Side-chain replacements in a minibinder against a dienelactone hydrolase domain

The target was a dienelactone hydrolase domain-containing protein from Burkholderiaceae. Its site consisted mainly of loops, with some helical surface, and offered aromatic, aliphatic and charged side chains to a 68-residue minibinder. All structures and effects on binding were computed, and nothing was measured.

Target sequence: MNAPISAPDTFDITVEGITHDVYRHDVSRQDGIRARILMFPDFDGAASSGAARLAHAYSRTCGAEVLLTDLYGKVDKPDGYDQRADSVIRHAHSHPLETRRRLVSMAAALADQWRARGPLITLGFCFGGTLAFELARADRSISSAISIHGDPSTEAPISMGSTNAEFTMIQGSRDPLIPTESISSYTRECDDAQARWQLIVLGHARHSFTKKEMAGSNWAMRYDAHADEMARAHAAAIVGLHVSRHE

Starting binder: MSLEEKVKKLVEEIDDVEEAEVFIGKNFVYVLAKSNPDSDSGRPRMLLFKVPVDDPQGEHIERFDLRL

Predicted structure:
């Protein structure tokens, strides 16, 4: 018998004149130290049912409080992949330092909203993986960043000592949308900065292997239930280690 | 001909488009295709086309150079 899914608590934050919805998923709510996961979704945004499903699943599997949000804000949400989504994504990639500053401001606005007191971890899917990494590059309070089928590269690589985060990229072996050079750039950046990093490659998985809501498949993208489960298992192990080592 | 087949054929007629494949989102039919690499960056260009499911003739097609 499956436990019923709790409805998320919703609140908002306002950063630089933009109000963002934030969705809290905290399945366990147990006493003791548990992780704080700041989660960024794919292009469909934080209000999508897919994002809610993933936030709930990761809260349960990692035993963590998940706060889910996005860069679109409350007022101007995309409708599928549209001009709004395209503009936000392109701007973030082209302006990594501005993106980091904004993400840091968002994380600061969330600081008093967490109920959990454990390590702060970023998690993201597709474009959200890029955001999870960019925040971790700039905010020394992040202990771990996890990107799932996201572009891990940046136009502004970090230098030694600029981050405390351990970086983990979870990638499908048959994902053609994340360029090989982006992956090489990530590993080289982390080696040069002496940041801890991992690359976990899930065999046969394509891009968006976590996106159960996508009907059908194509040469680049396919939901993969096994890879989706494996990504959660890896994330739970990573989160568990950071919780066990938390001061 | 289905909307999916119509849109796929329209996309396949575009110069420099290869490997066009259809998939369906919530409210849209999508076609993902490859194109010639961007000469400035050398990155492969991934094109995303979308058509509302309620456009039975596929006449309101949008095109994006996909970035993730």
């Amino acid at each position: 018998m499956n436990a019923p899914i709790s409805a998320p608590d919703t609140f908002d934050i306002t950063v630089e004149g933009i109000t963002h919805d934030v969705y809290r998923h905290d399945v366990s709510r147990q006493d003791g130290i548990r992780a704080r996961i700041l989660m960024f979704p794919d292009f469909d945004g934080a209000a999508s049912s897919g994002a809610a499903r993933l936030a709930h699943a990761y809260s349960r599997t990692c035993g963590a409080e998940v706060l889910l949000t996005d860069l679109y804000g409350k007022v101007d949400k995309p409708d599928g992949y549209d001009q709004r989504a395209d503009s936000v994504i392109r701007h973030a990639h082209s302006h990594p330092l501005e993106t980091r500053r904004r993400l840091v401001s968002m994380a600061a606005a969330l600081a008093d909203q967490w109920r959990a007191r454990g390590p702060l971890i970023t998690l993201g899917f597709c474009f959200g993986g890029t955001l999870a990494f960019e925040l971790a590059r700039a905010d020394r309070s992040i202990s771990s960043a996890i990107s799932i089928h996201g572009d891990p590269s940046t136009e502004a690589p970090i230098s030694m000592g600029s981050t405390n985060a351990e970086f983990t990229m979870i990638q499908g072996s048959r994902d053609p949308l994340i360029p090989t050079e982006s992956i090489s750039s990530y590993t080289r950046e982390c080696d040069d900065a002496q940041a801890r990093w991992q690359l976990i490659v899930l065999g046969h998985a394509r891009h968006s292997f976590t996106k159960k809501e996508m009907a059908g498949s194509n040469w680049a993208m396919r939901y993969d239930a096994h890879a989706d489960e494996m990504a959660r298992a890896h994330a739970a192990a990573i989160v568990g280690l950071h919780v066990s080592r938390h001061e | 001909m289905s909307l999916e087949e119509k849109v796929k054929k329209l996309v396949e007629e575009i110069d420099d488009v290869e490997e066009a494949e259809v998939f369906i989102g919530k409210n849209f039919v999508y076609v993902l295709a490859k194109s010639n690499p961007d000469s400035d960056s050398g990155r492969p260009r991934m094109l995303l086309f979308k058509v509302p499911v309620d456009d039975p003739q596929g006449e309101h097609i949008e095109r994006f150079d996909l970035r993730l």

Each round made replacements in the binder and compared the result with the best design so far.

Round 1. Phe64Leu/Arg67Leu changed two binder residues. Phe64 had rested against target Tyr81, Asp82 and Asp86, while Arg67 had touched target Ile89 and Arg90, hydrogen-bonded to His93 and formed a salt bridge with Asp151. The pair was predicted to be harmful and was dropped. No reliable binding geometry emerged, and losing either the ring or the charge could have been responsible.

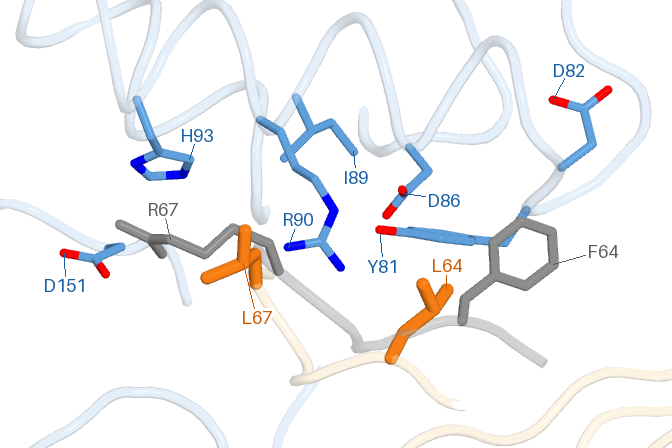
Phe64Leu/Arg67Leu near target Tyr81, Asp86, His93 and Asp151, with old side chains in gray, new ones in orange and target residues in blue. In every panel, a dashed line is a polar contact in that particular model; only those that persist from model to model count as bonds in the text.

Round 2. Arg43Asn shortened a loop residue that had paired with target Asp151, touched Pro179 and hydrogen-bonded to Ser182. The replacement was predicted to be harmless but offered no gain, so arginine stayed. Asn43 made no lasting contact, while binder Leu32 reached target Leu177. The arginine's interactions appeared dispensable.

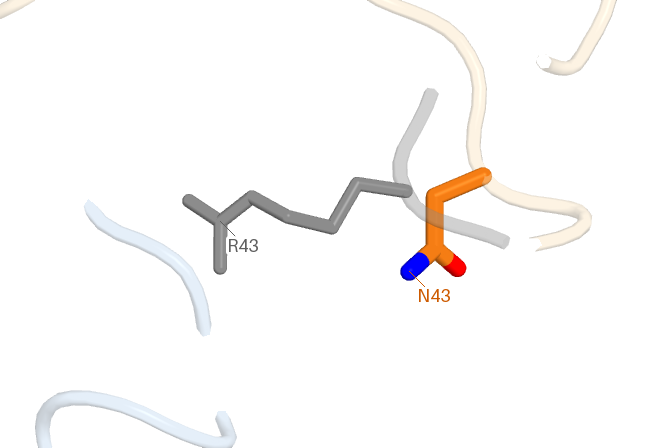
Arg43Asn, with the old binder laid onto the new pose and no target residue near enough to draw.

Round 3. Lys50Gly/Leu66Met altered two residues that lay against target Tyr81; Lys50 had also hydrogen-bonded to the backbone of target Asp79 and Tyr81. The modelled interface deteriorated, and neither replacement was kept. The binder could not be placed with confidence. Glycine lacks lysine's amine and tends to destabilize strands, but methionine may also have contributed.

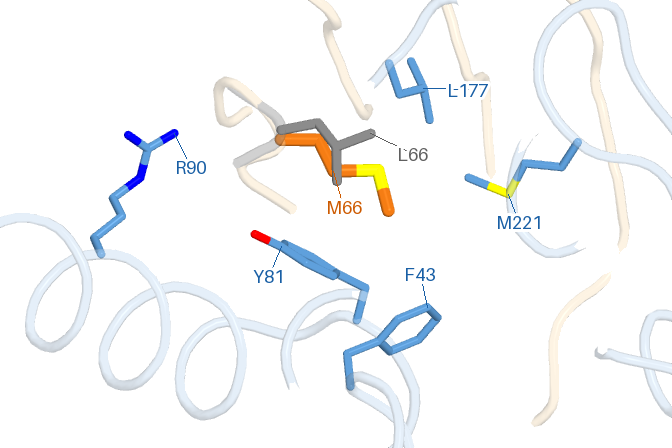
Leu66Met among target Phe43, Tyr81, Arg90, Leu177 and Met221.

Round 4. Lys34Tyr replaced a strand residue that had leaned on target Trp219. It was predicted to be harmful and was discarded. The position of the binder became uncertain, perhaps because a rigid ring fitted beside the tryptophan less readily than a flexible chain.

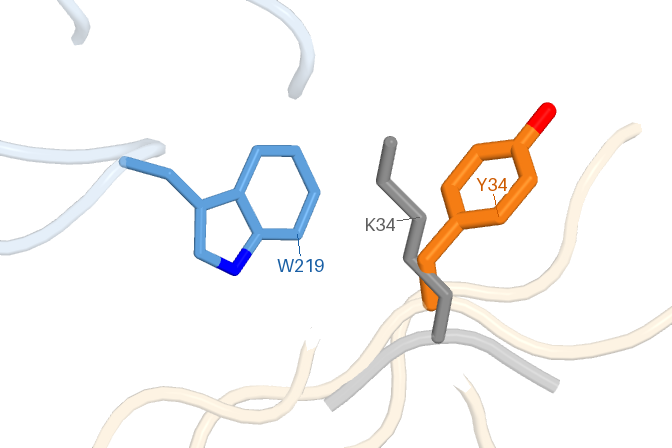
Lys34Tyr beside target Trp219.

Round 5. Phe64Ile removed the ring that had covered target Tyr81, Asp82 and Asp86. The modelled interface deteriorated, so phenylalanine remained. No dependable complex was obtained, suggesting that a branched side chain could not stand in for the flat ring.

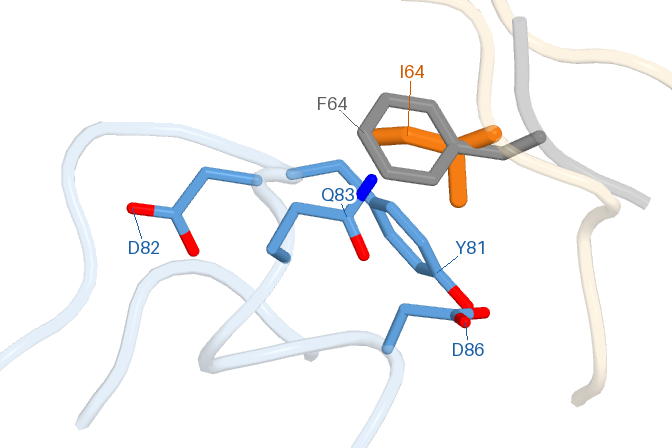
Phe64Ile near target Tyr81, Asp82, Gln83 and Asp86.

Round 6. Gly25Asp added a side chain at a first-strand position with no persistent target contact. This was predicted to be helpful, and the variant became the best design so far. Asp25 had no persistent contact in this model either, leaving the gain unexplained.

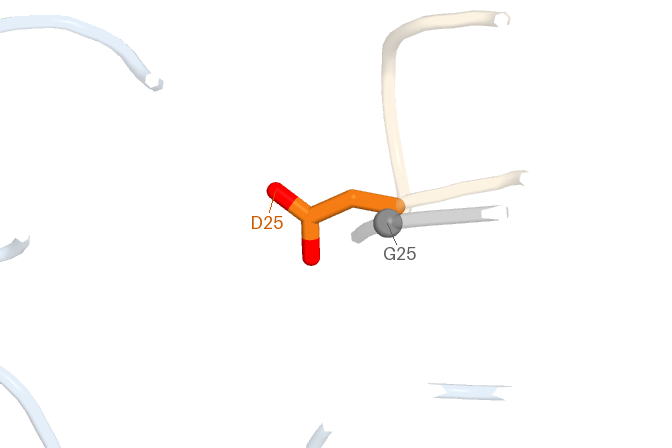
Gly25Asp, with no target residue close enough to show.

Round 7. Met46Val/Phe64Leu reduced two side chains. Met46 had touched target Pro176, Leu177 and Trp219, and Phe64 the patch around target Tyr81. The modelled interface deteriorated, and the pair was set aside. Val46 lost Pro176, whereas Leu64 kept the ring's partners and added target Gln83. Binder Ile24 formed a backbone hydrogen bond with target Ala215, and binder Asp25 a salt bridge with target Lys211. These additions apparently did not offset the smaller side chains.

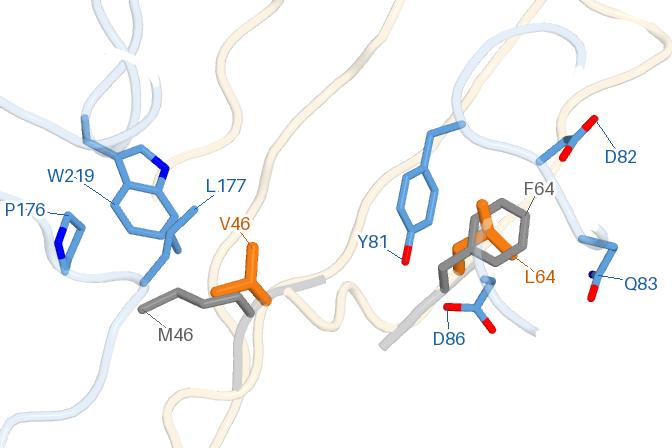
Met46Val/Phe64Leu with target Tyr81, Asp86, Pro176, Leu177 and Trp219.

Round 8. Phe64Leu was made alone, at the contact with target Tyr81, Asp82 and Asp86. It was predicted to be harmful and was not retained. The binder had no well-defined placement. Together with round 5, this suggested that the patch preferred an aromatic face to an aliphatic group.

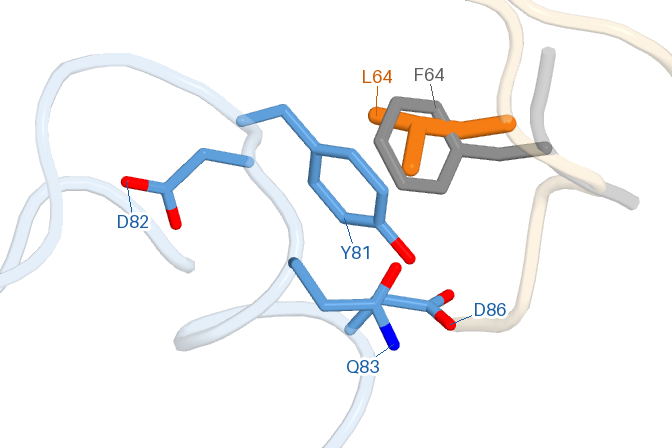
Phe64Leu facing target Tyr81, Asp82, Gln83 and Asp86.

Round 9. Glu19Gln/Leu48Ile changed a loop residue whose backbone had hydrogen-bonded to target Trp219 and a strand residue that had touched target Tyr81. The pair was predicted to be harmless, and the best design so far stood. Both contacts survived, probably because the replacements were conservative, and Gln19 also lay against Trp219. The links to target Ala215 and Lys211 from round 7 reappeared.

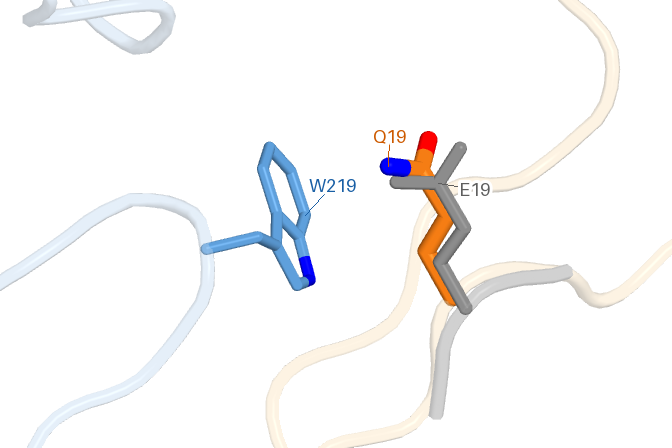
Glu19Gln next to target Trp219.

Round 10. Tyr30Phe removed the hydroxyl from a residue that had hydrogen-bonded to the backbone of target Tyr81. The modelled interface deteriorated, and tyrosine was retained. Phe30 only grazed Tyr81, which implied that the hydroxyl's bond was the main contribution.

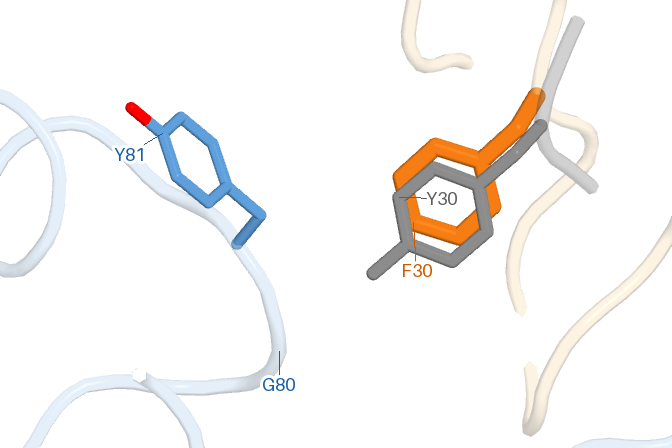
Tyr30Phe near target Gly80 and Tyr81.

Round 11. Glu19Tyr placed a ring where the binder backbone had bonded to target Trp219. Predicted binding was essentially unchanged, and the variant was not adopted. Tyr19 traded the hydrogen bond for packing against Trp219, and the links to target Ala215 and Lys211 recurred, evidently without net benefit.

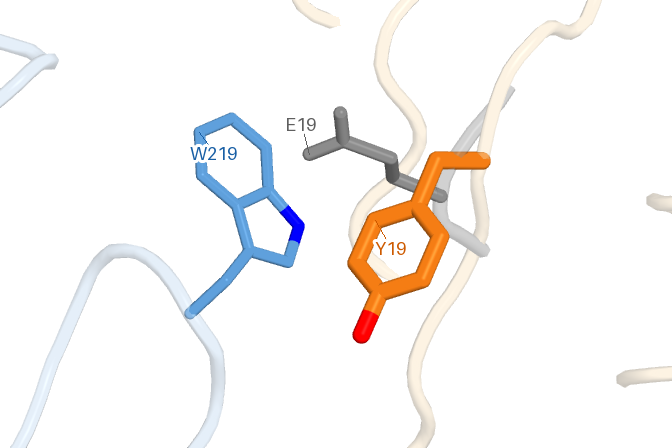
Glu19Tyr alongside target Trp219.

Round 12. Glu19Ile put a branched side chain at the same backbone contact with target Trp219. It was predicted to be harmless, and glutamate stayed. Ile19 had no regular partner, but binder Glu21 touched target Ala220 and hydrogen-bonded to the backbone of Ala220 and Met221. Position 19 thus seemed permissive.

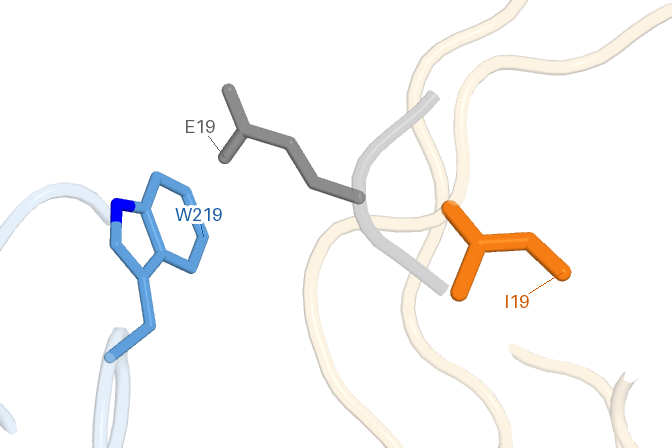
Glu19Ile and target Trp219.

Round 13. Ala33Val/Leu48Glu changed a residue that had scarcely reached target Trp219 and one that had rested on target Tyr81. The combination was predicted to be very harmful and was abandoned. No credible arrangement of the complex was found. Burying a carboxylate against Tyr81 was a plausible cause, although crowding by valine could not be excluded.

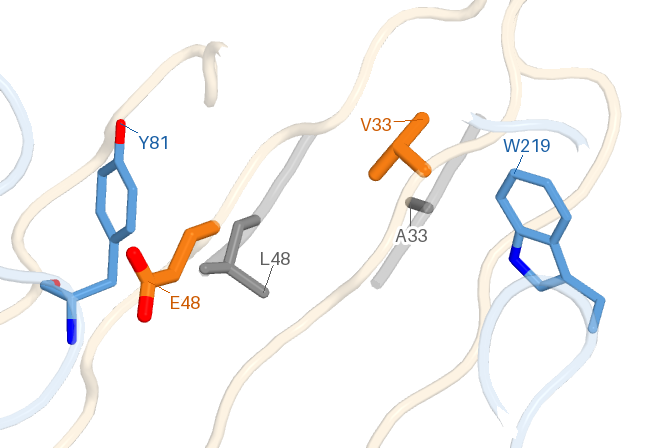
Ala33Val/Leu48Glu with target Tyr81 and Trp219.

Round 14. Glu21Arg/Phe23Tyr altered the first strand. Glu21 had touched target Asn218 and Trp219 and hydrogen-bonded to the latter's backbone, while Phe23 had met target Met221. The modelled interface deteriorated, and both were reverted. Arg21 kept only the packing on Trp219, and Tyr23 merely brushed target Ala215, Ser217 and Asn218. Either the lost hydrogen bond or the lost methionine contact could have accounted for this.

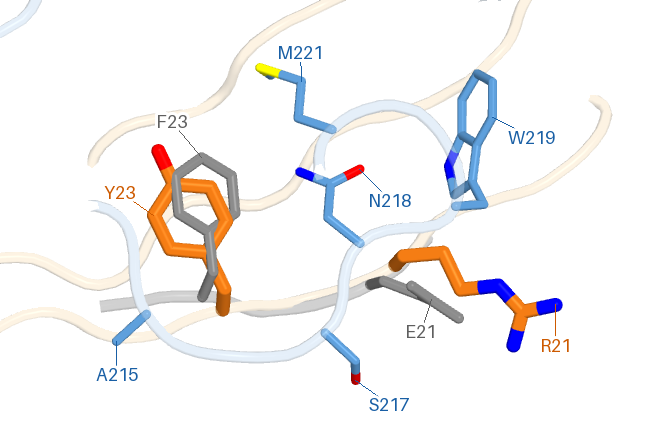
Glu21Arg/Phe23Tyr near target Ala215, Ser217, Asn218, Trp219 and Met221.

Round 15. Leu32Ile reshaped a second-strand residue that had lain against target Trp219. The modelled interface improved greatly, making this the best design so far. Ile32 kept Trp219 and also reached target Leu177 and Asn218, while binder Asp25 paired with target Lys211. Isoleucine branches close to the backbone, which favors strands and may have fitted this surface more closely.

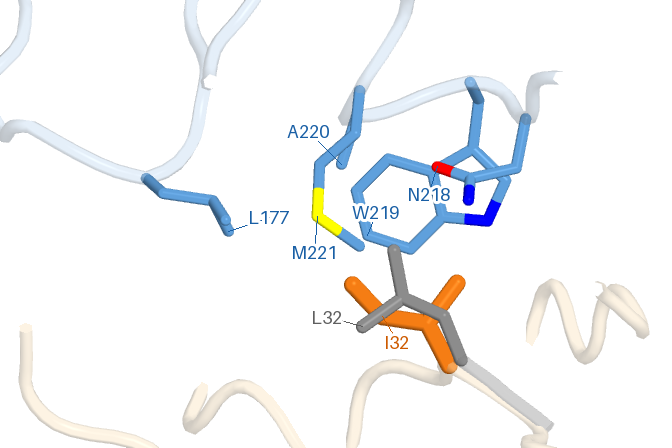
Leu32Ile among target Leu177, Asn218, Trp219, Ala220 and Met221.

Round 16. Leu48Ala/Phe64Tyr changed two residues that had touched target Tyr81, with Phe64 also meeting Asp82 and Asp86. The modelled interface deteriorated sharply, and the pair was rejected. Ala48 lost contact, and binder Ile32 lost target Leu177 and Trp219. Tyr64 kept its partners and hydrogen-bonded to the backbone of target Gln83. Binder Arg43 gained target Asp151, and binder Arg67 gained target Tyr81 and Ile89. A gap at position 48 may have shifted the binder, but neither replacement was tested alone.

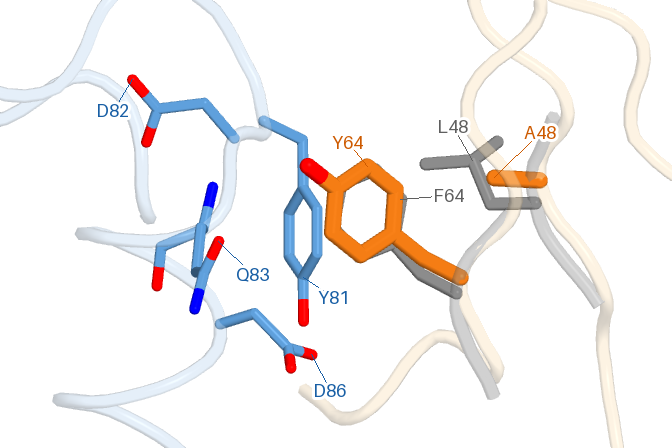
Leu48Ala/Phe64Tyr around target Tyr81, Asp82, Gln83 and Asp86.

Round 17. His60Gly removed a loop side chain that had no stable target contact. It was predicted to be harmless and was not carried forward. Gly60 likewise made none, consistent with a position outside the interface.

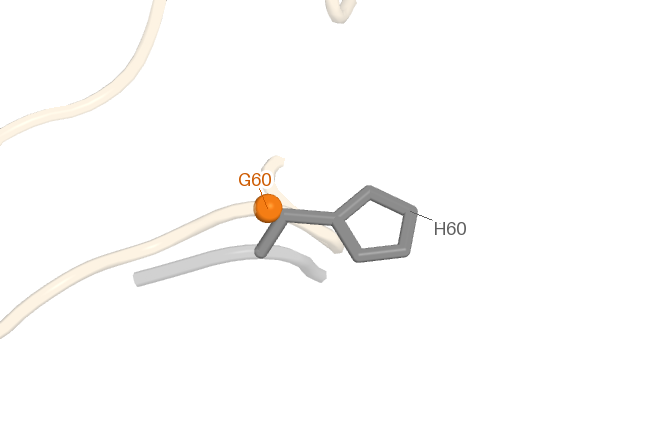
His60Gly, with no target residue within drawing range.

Round 18. Met46His/Leu68Val changed a strand residue touching target Leu177 and Trp219, and the terminal residue, which touched target Cys126 and His207 and bonded through its backbone to His93. The pair was predicted to be helpful and was kept. Both residues retained their partners, and Val68 added target Leu177, which binder Ile32 lost. Binder Phe23 gained target Asn218, binder Pro44 met target Pro179, and binder Arg43 paired with target Asp151. The histidine ring may have suited the tryptophan, or valine may have seated the terminus better; their effects were not separated.

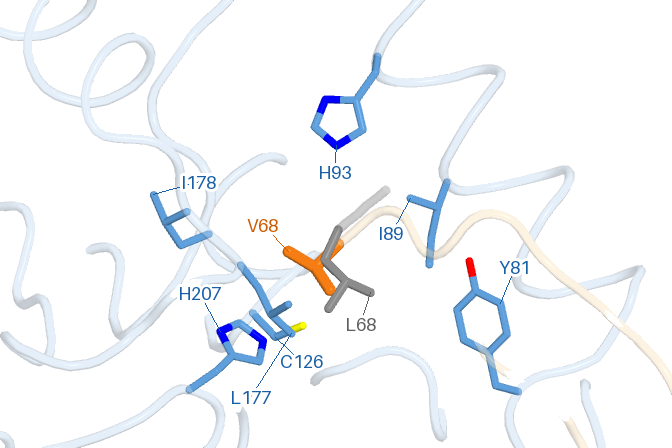
Leu68Val near target His93, Cys126, Leu177, Ile178 and His207.

The best design overall carried Gly25Asp/Leu32Ile/Met46His/Leu68Val. Its interface was modelled with confidence, and it was predicted to be far better than the starting binder.

Final binder: MSLEEKVKKLVEEIDDVEEAEVFIDKNFVYVIAKSNPDSDSGRPRHLLFKVPVDDPQGEHIERFDLRV

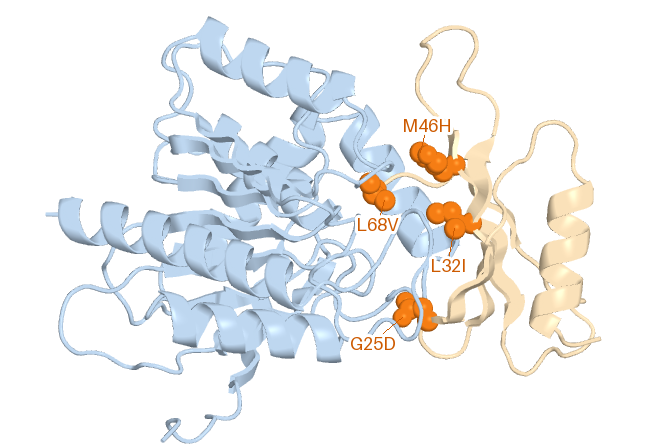
The final complex, with the target in pale blue, the binder in pale orange and side chains differing from the start as orange spheres.

The predictions favored a binder that gripped the target around both Tyr81 and Trp219. At Tyr81, they favored binder Phe64 and the hydroxyl of Tyr30. Leucine or isoleucine at binder position 48 and the backbone-bonding Lys50 also appeared suitable, on evidence from paired replacements. At Trp219, they favored binder Ile32, the largest single gain, and Lys34, with Glu21 and Phe23 holding the surrounding target loop.

Binder His46 and Val68, favored as a pair, flanked target Leu177, while binder Arg67 engaged target His93 and Asp151. Aspartate was preferred to glycine at binder position 25, where it paired with target Lys211 in the final model despite lying near the like-charged target Asp44, itself paired with binder Lys26. Binder positions 19, 43 and 60 tolerated the replacements tried.

The predictions argued against leucine or isoleucine at binder position 64, phenylalanine at 30 and tyrosine at 34. Glutamate or alanine at 48 also looked best avoided, since each was part of a pair predicted to be very harmful.